The site considered here, on a DUF2283 domain-containing protein from Bacillaceae, mixes acidic side chains with aliphatic and aromatic ones across several strands and loops. A binder must cover the nonpolar patches without leaving nearby charges stripped of water and unpaired. The binder was a nanobody, and both chains are numbered sequentially rather than by an antibody scheme. All structures and outcomes were computed, and none reflects a measured affinity.

Target: MIKRIEFNKEVKIGYIQVIKEIKAGMVHETDELKVNPYINLDLDKDNRIIGLEIFRDEANALKNASSKDNFYLKRDNMYSLRLNDNEVASRYSYLGLEFCFSEENHRGFIGFDILDISKYPEKTL

Starting nanobody: QVQLVESGGGLVQAEGSLRLSCLVSGDIFSIATVGWYRQAPGKQREFVARISFVGLISYADSVRGRFTISKDNSKKTLYLQMGSLQPEDTAVYYCRLQSSNDYWGQGTQVTVSS

Structure prediction before any mutation:
């Protein structure tokens, strides 16, 4: 069973399950985030971002993270994940998520907002 | 230093099968993300298959159902079983290991004759 957040310090790779359960065969395609090549997007057949694979120094954001019952913070009609308390300096929207970074060059990954709740049903989060 | 060495390429008739192997020097093989990519002449290198460090497997649409990625941690070897091969599968196939560094093999040629 893959944890909601996985991190391996030796290889500096982390994984975030965007949806609460990724089953075998659900990952259809894997892309790099255009603005940050250290973030890979696991996409399902409907082009939803279901998982994030994060490399190198960006993966350090996951170092002390843990899975919790309330993984996302709900705000109005969106869901938010924040891995730390850093101020957001830049953002990038793709496929219904908005990625948040502590540096203006889309580095220093902080987390993301799920803006398109029709694409990402609450029951799957 | 991590090194990746592909083998198993060659010439095969359409509808044939090949198994590629990628031998990896290094203990990080079992805990890193590994995959196969390919590059046909005049084209950009494209994703073929991947096993993420958490064990999730993904395939490019063009190979789904025909190719199977697997690995043997005790042998530090990544495999690509290729079936129902077509001429458009002709390419140099590359093994990749992603960790704190990004490692590529030298490639192995696969040629599928009609």
């Amino acid at each position: 069973m893959i944890k909601r957040i996985e991190f391996n310090k030796e290889v500096k790779i982390g994984y975030i399950q965007v949806i609460k359960e990724i089953k075998a065969g659900m990952v259809h395609e894997t892309d790099e985030l255009k603005v940050n090549p250290y973030i890979n997007l696991d996409l399902d057949k409907d082009n939803r971002i279901i998982g994030l694979e994060i490399f190198r120094d960006e993966a350090n954001a996951l170092k002390n993270a843990s899975s919790k019952d309330n993984f996302y913070l709900k705000r109005d009609n969106m869901y938010s994940l924040r891995l730390n308390d850093n101020e957001v300096a830049s953002r990038y929207s793709y496929l219904g998520l908005e990625f948040c970074f502590s540096e203006e060059n889309h580095r220093g990954f902080i987390g993301f907002d799920i803006l398109d709740i029709s694409k990402y049903p609450e029951k799957t989060l | 230093q991590v090194q990746l060495v592909e083998s198993g390429g060659g010439l095969v008739q359409a509808e044939g099968s090949l198994r590629l192997s990628c031998l990896v020097s290094g203990d990080i093989f079992s805990i890193a993300t590994v995959g196969w990519y390919r590059q046909a002449p005049g084209k950009q290198r494209e994703f073929v298959a991947r096993i993420s460090f958490v064990g999730l497997i993904s395939y490019a649409d063009s190979v789904r159902g025909r190719f199977t990625i697997s690995k043997d941690n005790s042998k530090k070897t990544l495999y690509l079983q290729m079936g129902s091969l077509q001429p458009e599968d002709t390419a140099v196939y590359y093994c990749r290991l992603q960790s704190s560094n990004d490692y590529w093999g030298q490639g192995t040629q696969v040629t599928v004759s009609s």

Each design was compared with the baseline, the best sequence up to that point. All changes were in the binder.

## Design 1

With I28→L in CDR1 and D102→E in CDR3, predicted affinity fell. I28 had rested against target V11, whereas leucine only grazed target E10 and V11. D102 had brushed target R56, and glutamate found no steady partner. Looser packing may have been responsible, but the changes were not separated. Neither was kept.

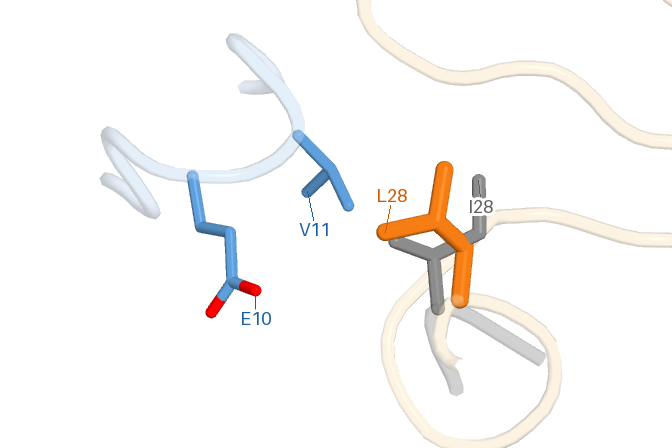
I28→L is shown near target E10 and V11, with the old side chain gray, the new one orange and target residues blue. These views use one predicted model apiece and draw its polar contacts as dashes; some don't hold up in repeat predictions, and the text doesn't count them.

## Design 2

I31→K in CDR1 was predicted to stabilize the complex. Isoleucine had lain against target E10 and V11; lysine stayed against E10 and formed a salt bridge with it. Either the charge or the longer, unbranched chain could have suited this acidic loop. This design became the baseline.

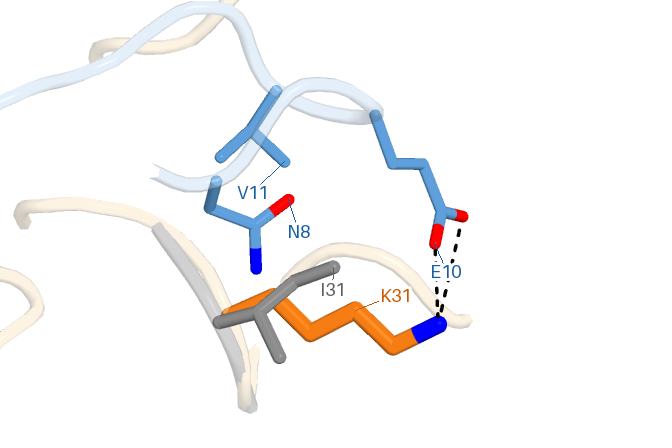
I31→K is shown with target N8, E10 and V11.

## Design 3

V54→Y in CDR2 was predicted to be severely harmful and was discarded. Valine had fitted against target I2, E6 and Y15. The variant could not be placed reliably on the target, so crowding by the large ring is only a plausible explanation.

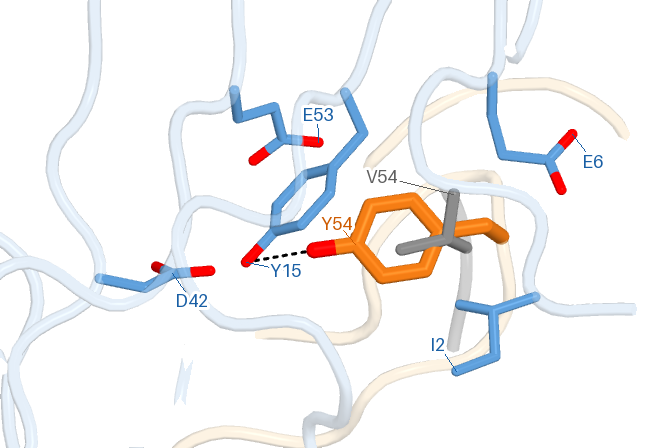
V54→Y is shown with target I2, E6 and Y15.

## Design 4

The modelled interface deteriorated with K31→L and V54→I. Leucine touched target E10 and V11 but could not form the salt bridge. Isoleucine retained target E6 and Y15 but lost I2, as did binder L56. New hydrogen bonds elsewhere, including one from binder R50 to target N40, apparently did not compensate. Neither change could be blamed alone, and both were dropped.

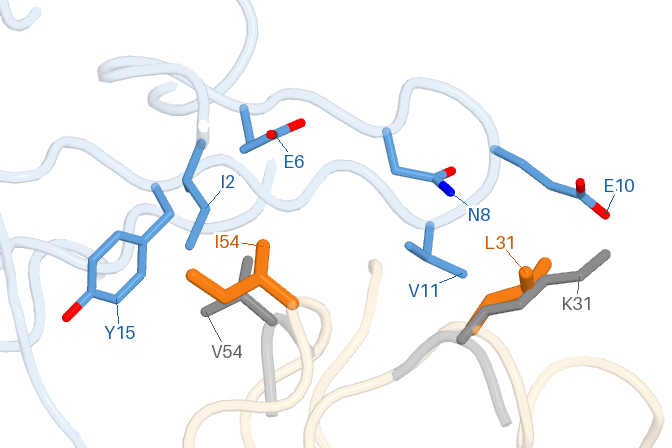
K31→L and V54→I are shown with target I2, E6, E10, V11 and Y15.

## Design 5

Together, R50→F and F53→M in CDR2 were predicted to destabilize the complex greatly. R50 had formed a salt bridge with target E53, while binder F53 had covered target E6, N8, I13, G14 and Y15. No dependable binding mode emerged. Losing the charge pair, the broad aromatic surface or both could explain this, and the baseline stood.

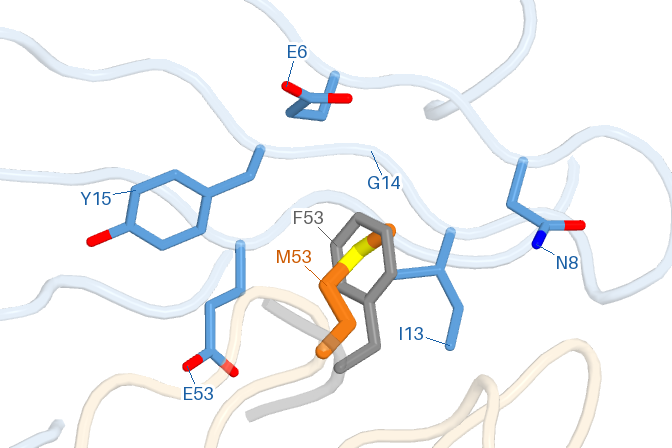
F53→M is shown with target E6, N8, I13, G14, Y15 and E53.

## Design 6

Predicted affinity fell sharply with V54→K and S58→T, both in CDR2. Lysine gained a salt bridge to target E6 and a hydrogen bond to target Q17, but gave up valine's contact with target I2. Threonine lay against target V27, E29 and T30 without serine's hydrogen bond to T30. Binder F53 also lost its backbone hydrogen bond to target E53. The new polar bonds seemingly could not offset the disturbed packing, and the pair was rejected.

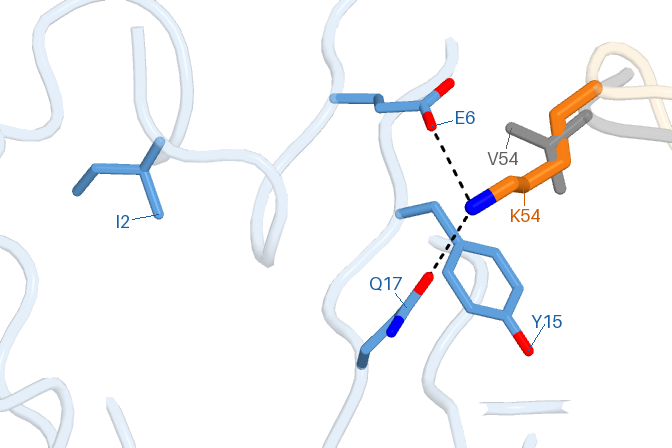
V54→K is shown with target I2, E6, Y15 and Q17.

## Design 7

The modelled interface improved with L56→F in CDR2 and S99→G in CDR3. Phenylalanine met the same target residues as leucine, I2, Y15, I22 and V27, and may have filled this hydrophobic patch more completely. Glycine gave up serine's contact with target V11 but made a backbone hydrogen bond to target R56. Their contributions were not separated, and both entered the baseline.

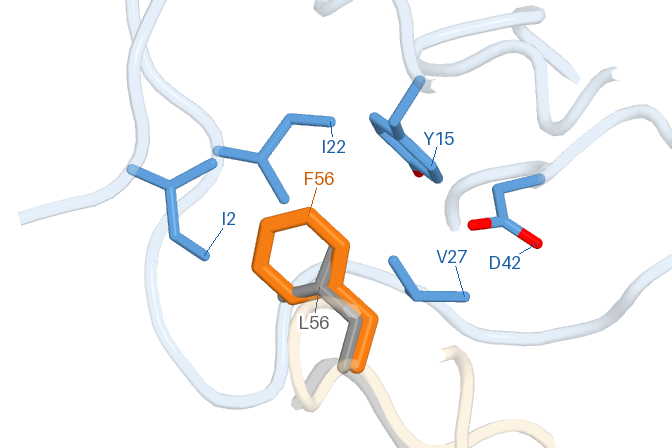
L56→F is shown with target I2, Y15, I22 and V27.

## Design 8

K31→S and T33→K in CDR1 were predicted to be strongly harmful. Serine touched target V11 but no longer reached E10. K33 replaced threonine's hydrogen bond to target E53 with a salt bridge and hydrogen-bonded to target N40. Binder R50 lost its own bridge to target E53, suggesting competition for that carboxylate. Neither change was retained.

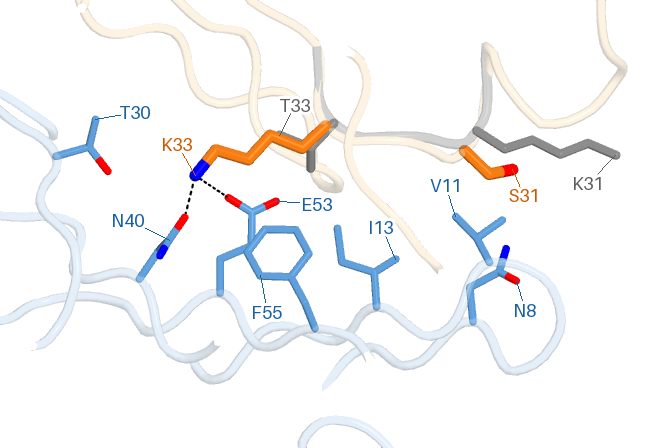
T33→K and K31→S are shown with target V11, N40, E53 and F55.

## Design 9

T33→K alone lowered predicted affinity and was set aside. Lysine again paired with target E53 and lay against target F55, while binder S58 lost its contacts with target E29 and T30. The longer side chain may have shifted the neighboring interface. The milder decline than in design 8 suggested that K31→S had added to the damage there.

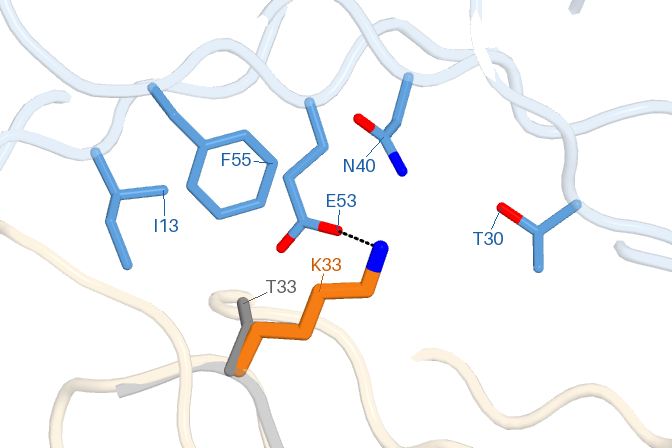
T33→K is shown with target T30, N40, E53 and F55.

## Design 10

K31→M was predicted to be harmless, with no clear gain. Methionine lost the salt bridge but kept the baseline's contacts with target E10 and V11 and added N8. Charge therefore appeared dispensable when a long, flexible chain supplied enough packing. The baseline kept lysine.

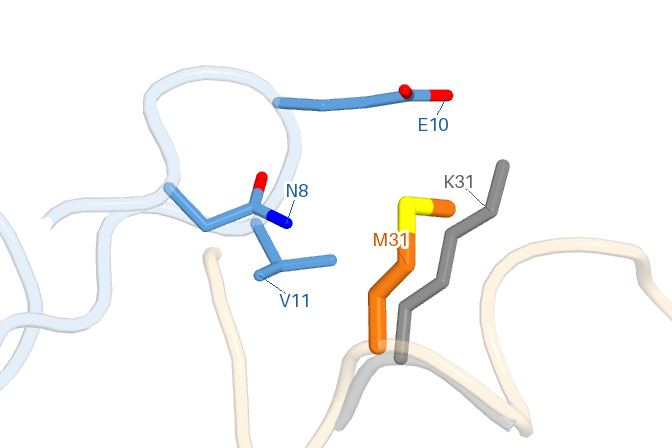
K31→M is shown with target N8, E10 and V11.

## Design 11

Predicted affinity rose with S58→V. Serine had touched target E29 and hydrogen-bonded to T30, whereas valine lay along target V27, H28, E29 and T30. Broader nonpolar contact probably outweighed the lost bond. Binder D61 also ceased to sit near the like charge of target E29, which may have helped. V58 was carried forward.

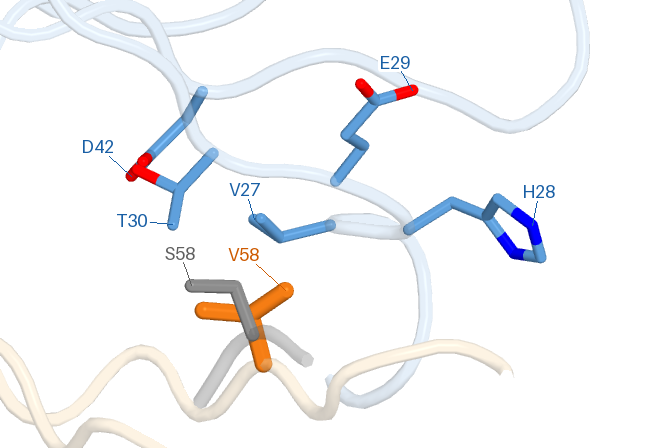
S58→V is shown with target V27, H28, E29 and T30.

## Design 12

F56→R was predicted to destabilize the complex substantially. Arginine hydrogen-bonded to target Y15 and Q17 but lost phenylalanine's contacts with target I2 and V27, and binder V54 came away from target Y15. A charged group seemed a poor substitute for the ring on this hydrophobic patch, so F56 stayed.

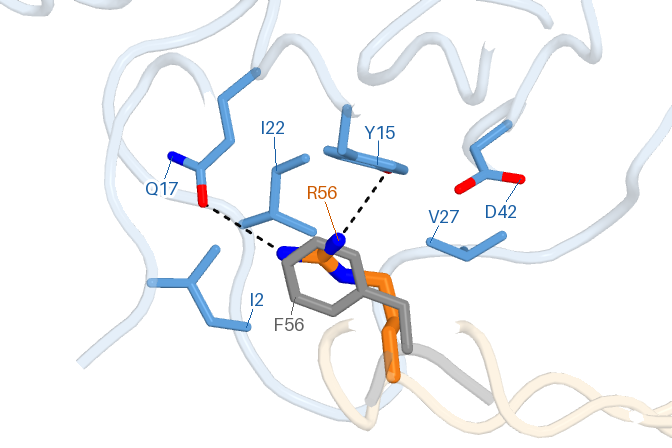
F56→R is shown with target I2, Y15, Q17, I22 and V27.

## Design 13

With V54→S and F56→Y, the modelled interface deteriorated markedly. Serine hydrogen-bonded to target E6 and tyrosine to target Q17, but neither touched target I2, and tyrosine also lost target V27. Trading hydrophobic contact for hydrogen bonds again appeared costly, although the cost could not be assigned to either hydroxyl. Both changes were discarded.

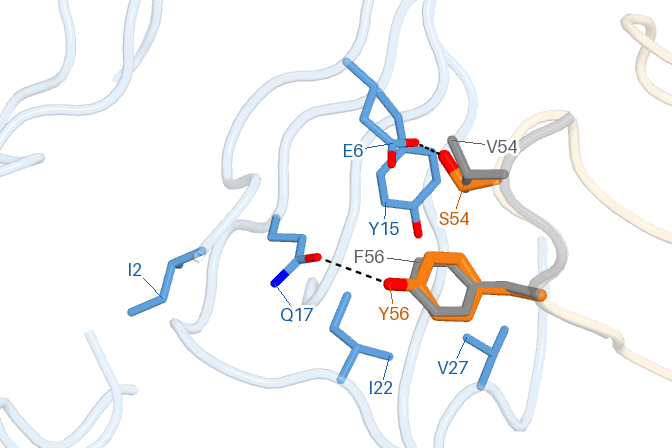
F56→Y and V54→S are shown with target I2, E6, Y15, Q17, I22 and V27.

## Design 14

F56→D and D102→T caused a steep fall in predicted affinity, leaving the baseline unchanged. The variant had no credible modelled position on the target. Since D102 had only skimmed target R56, the likelier cause was a short carboxylate replacing the ring on the hydrophobic patch, though this was not tested alone.

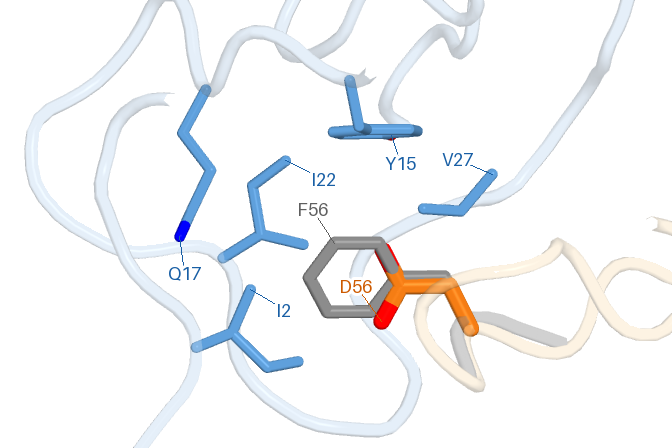
F56→D, laid onto the earlier design's pose, is shown with target I2, Y15, I22 and V27.

## Design 15

V58→Y was predicted to be very harmful and was not adopted. Tyrosine kept target V27 and T30 and reached target D42 with a hydrogen bond, but lost valine's contacts with target H28 and E29. The ring was probably too large to lie along the strand as valine had.

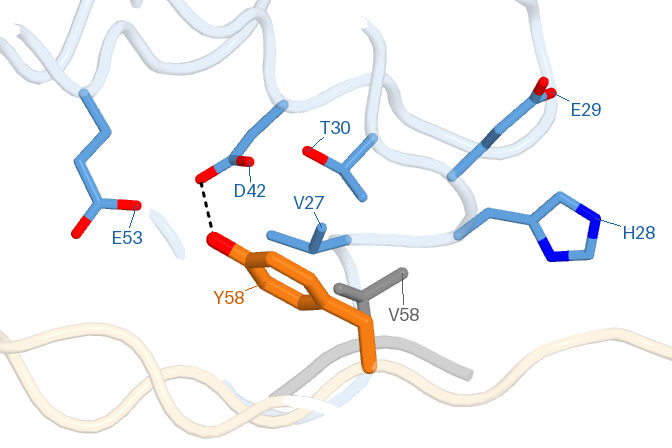
V58→Y is shown with target V27, H28, E29, T30 and D42.

## Design 16

D102→L left predicted affinity essentially unchanged. Aspartate's marginal contact with target R56 disappeared, and leucine made no lasting contact, as expected of a peripheral position. Binder F53 lost its contact with target N8 and its backbone bond to target E53, with no evident net cost. The baseline retained D102.

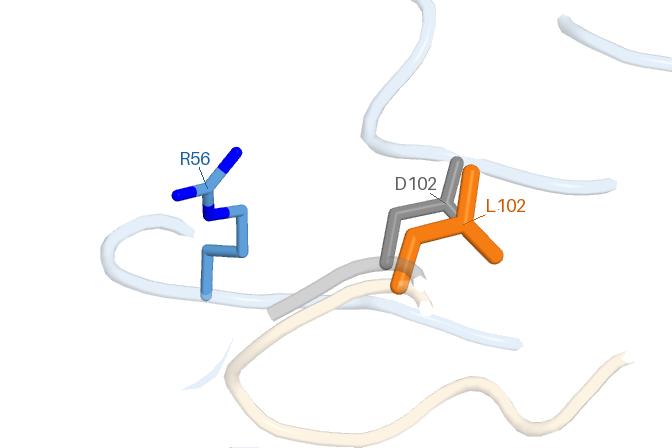
D102→L is shown with target R56.

## The final design and the target's preferences

Design 11 was the best overall, combining I31→K, L56→F, S58→V and S99→G. Its interface was modelled with confidence and was predicted to be far better than the starting one.

Final nanobody: QVQLVESGGGLVQAEGSLRLSCLVSGDIFSKATVGWYRQAPGKQREFVARISFVGFIVYADSVRGRFTISKDNSKKTLYLQMGSLQPEDTAVYYCRLQGSNDYWGQGTQVTVSS

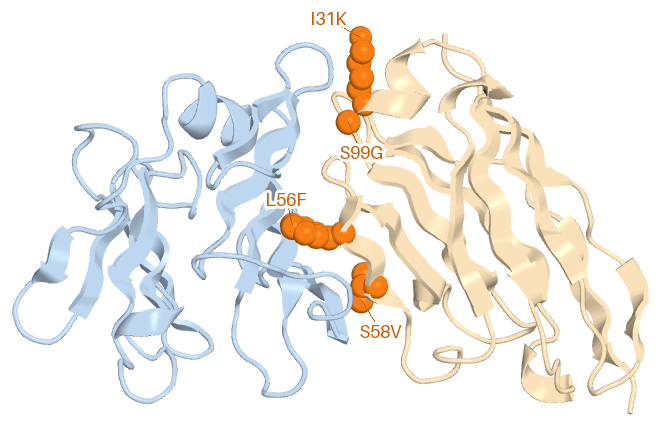
The whole final complex is shown with the target pale blue, the binder pale orange and side chains that differ from the start as orange spheres.

The predictions favored a nonpolar CDR2 surface matched in size to the target. This meant phenylalanine at binder position 56 over target I2, Y15, I22 and V27, a compact valine at 54 beside it, and valine at 58 along target V27 to T30. Binder F53 covered the strands around target Y15, and R50 paired with target D42 and E53, although these two binder residues were only changed together.

In CDR1, the predictions favored long, flexible lysine or methionine at 31 against target E10 and V11, and threonine over lysine at 33 beside target E53. In CDR3, G99 and S100 supplied backbone hydrogen bonds to target loops, while position 102 appeared to contribute little. The predictions argued against tyrosine at 54 or 58 and against polar or charged side chains at 54 and 56, where new hydrogen bonds and salt bridges did not make up for lost hydrophobic contact.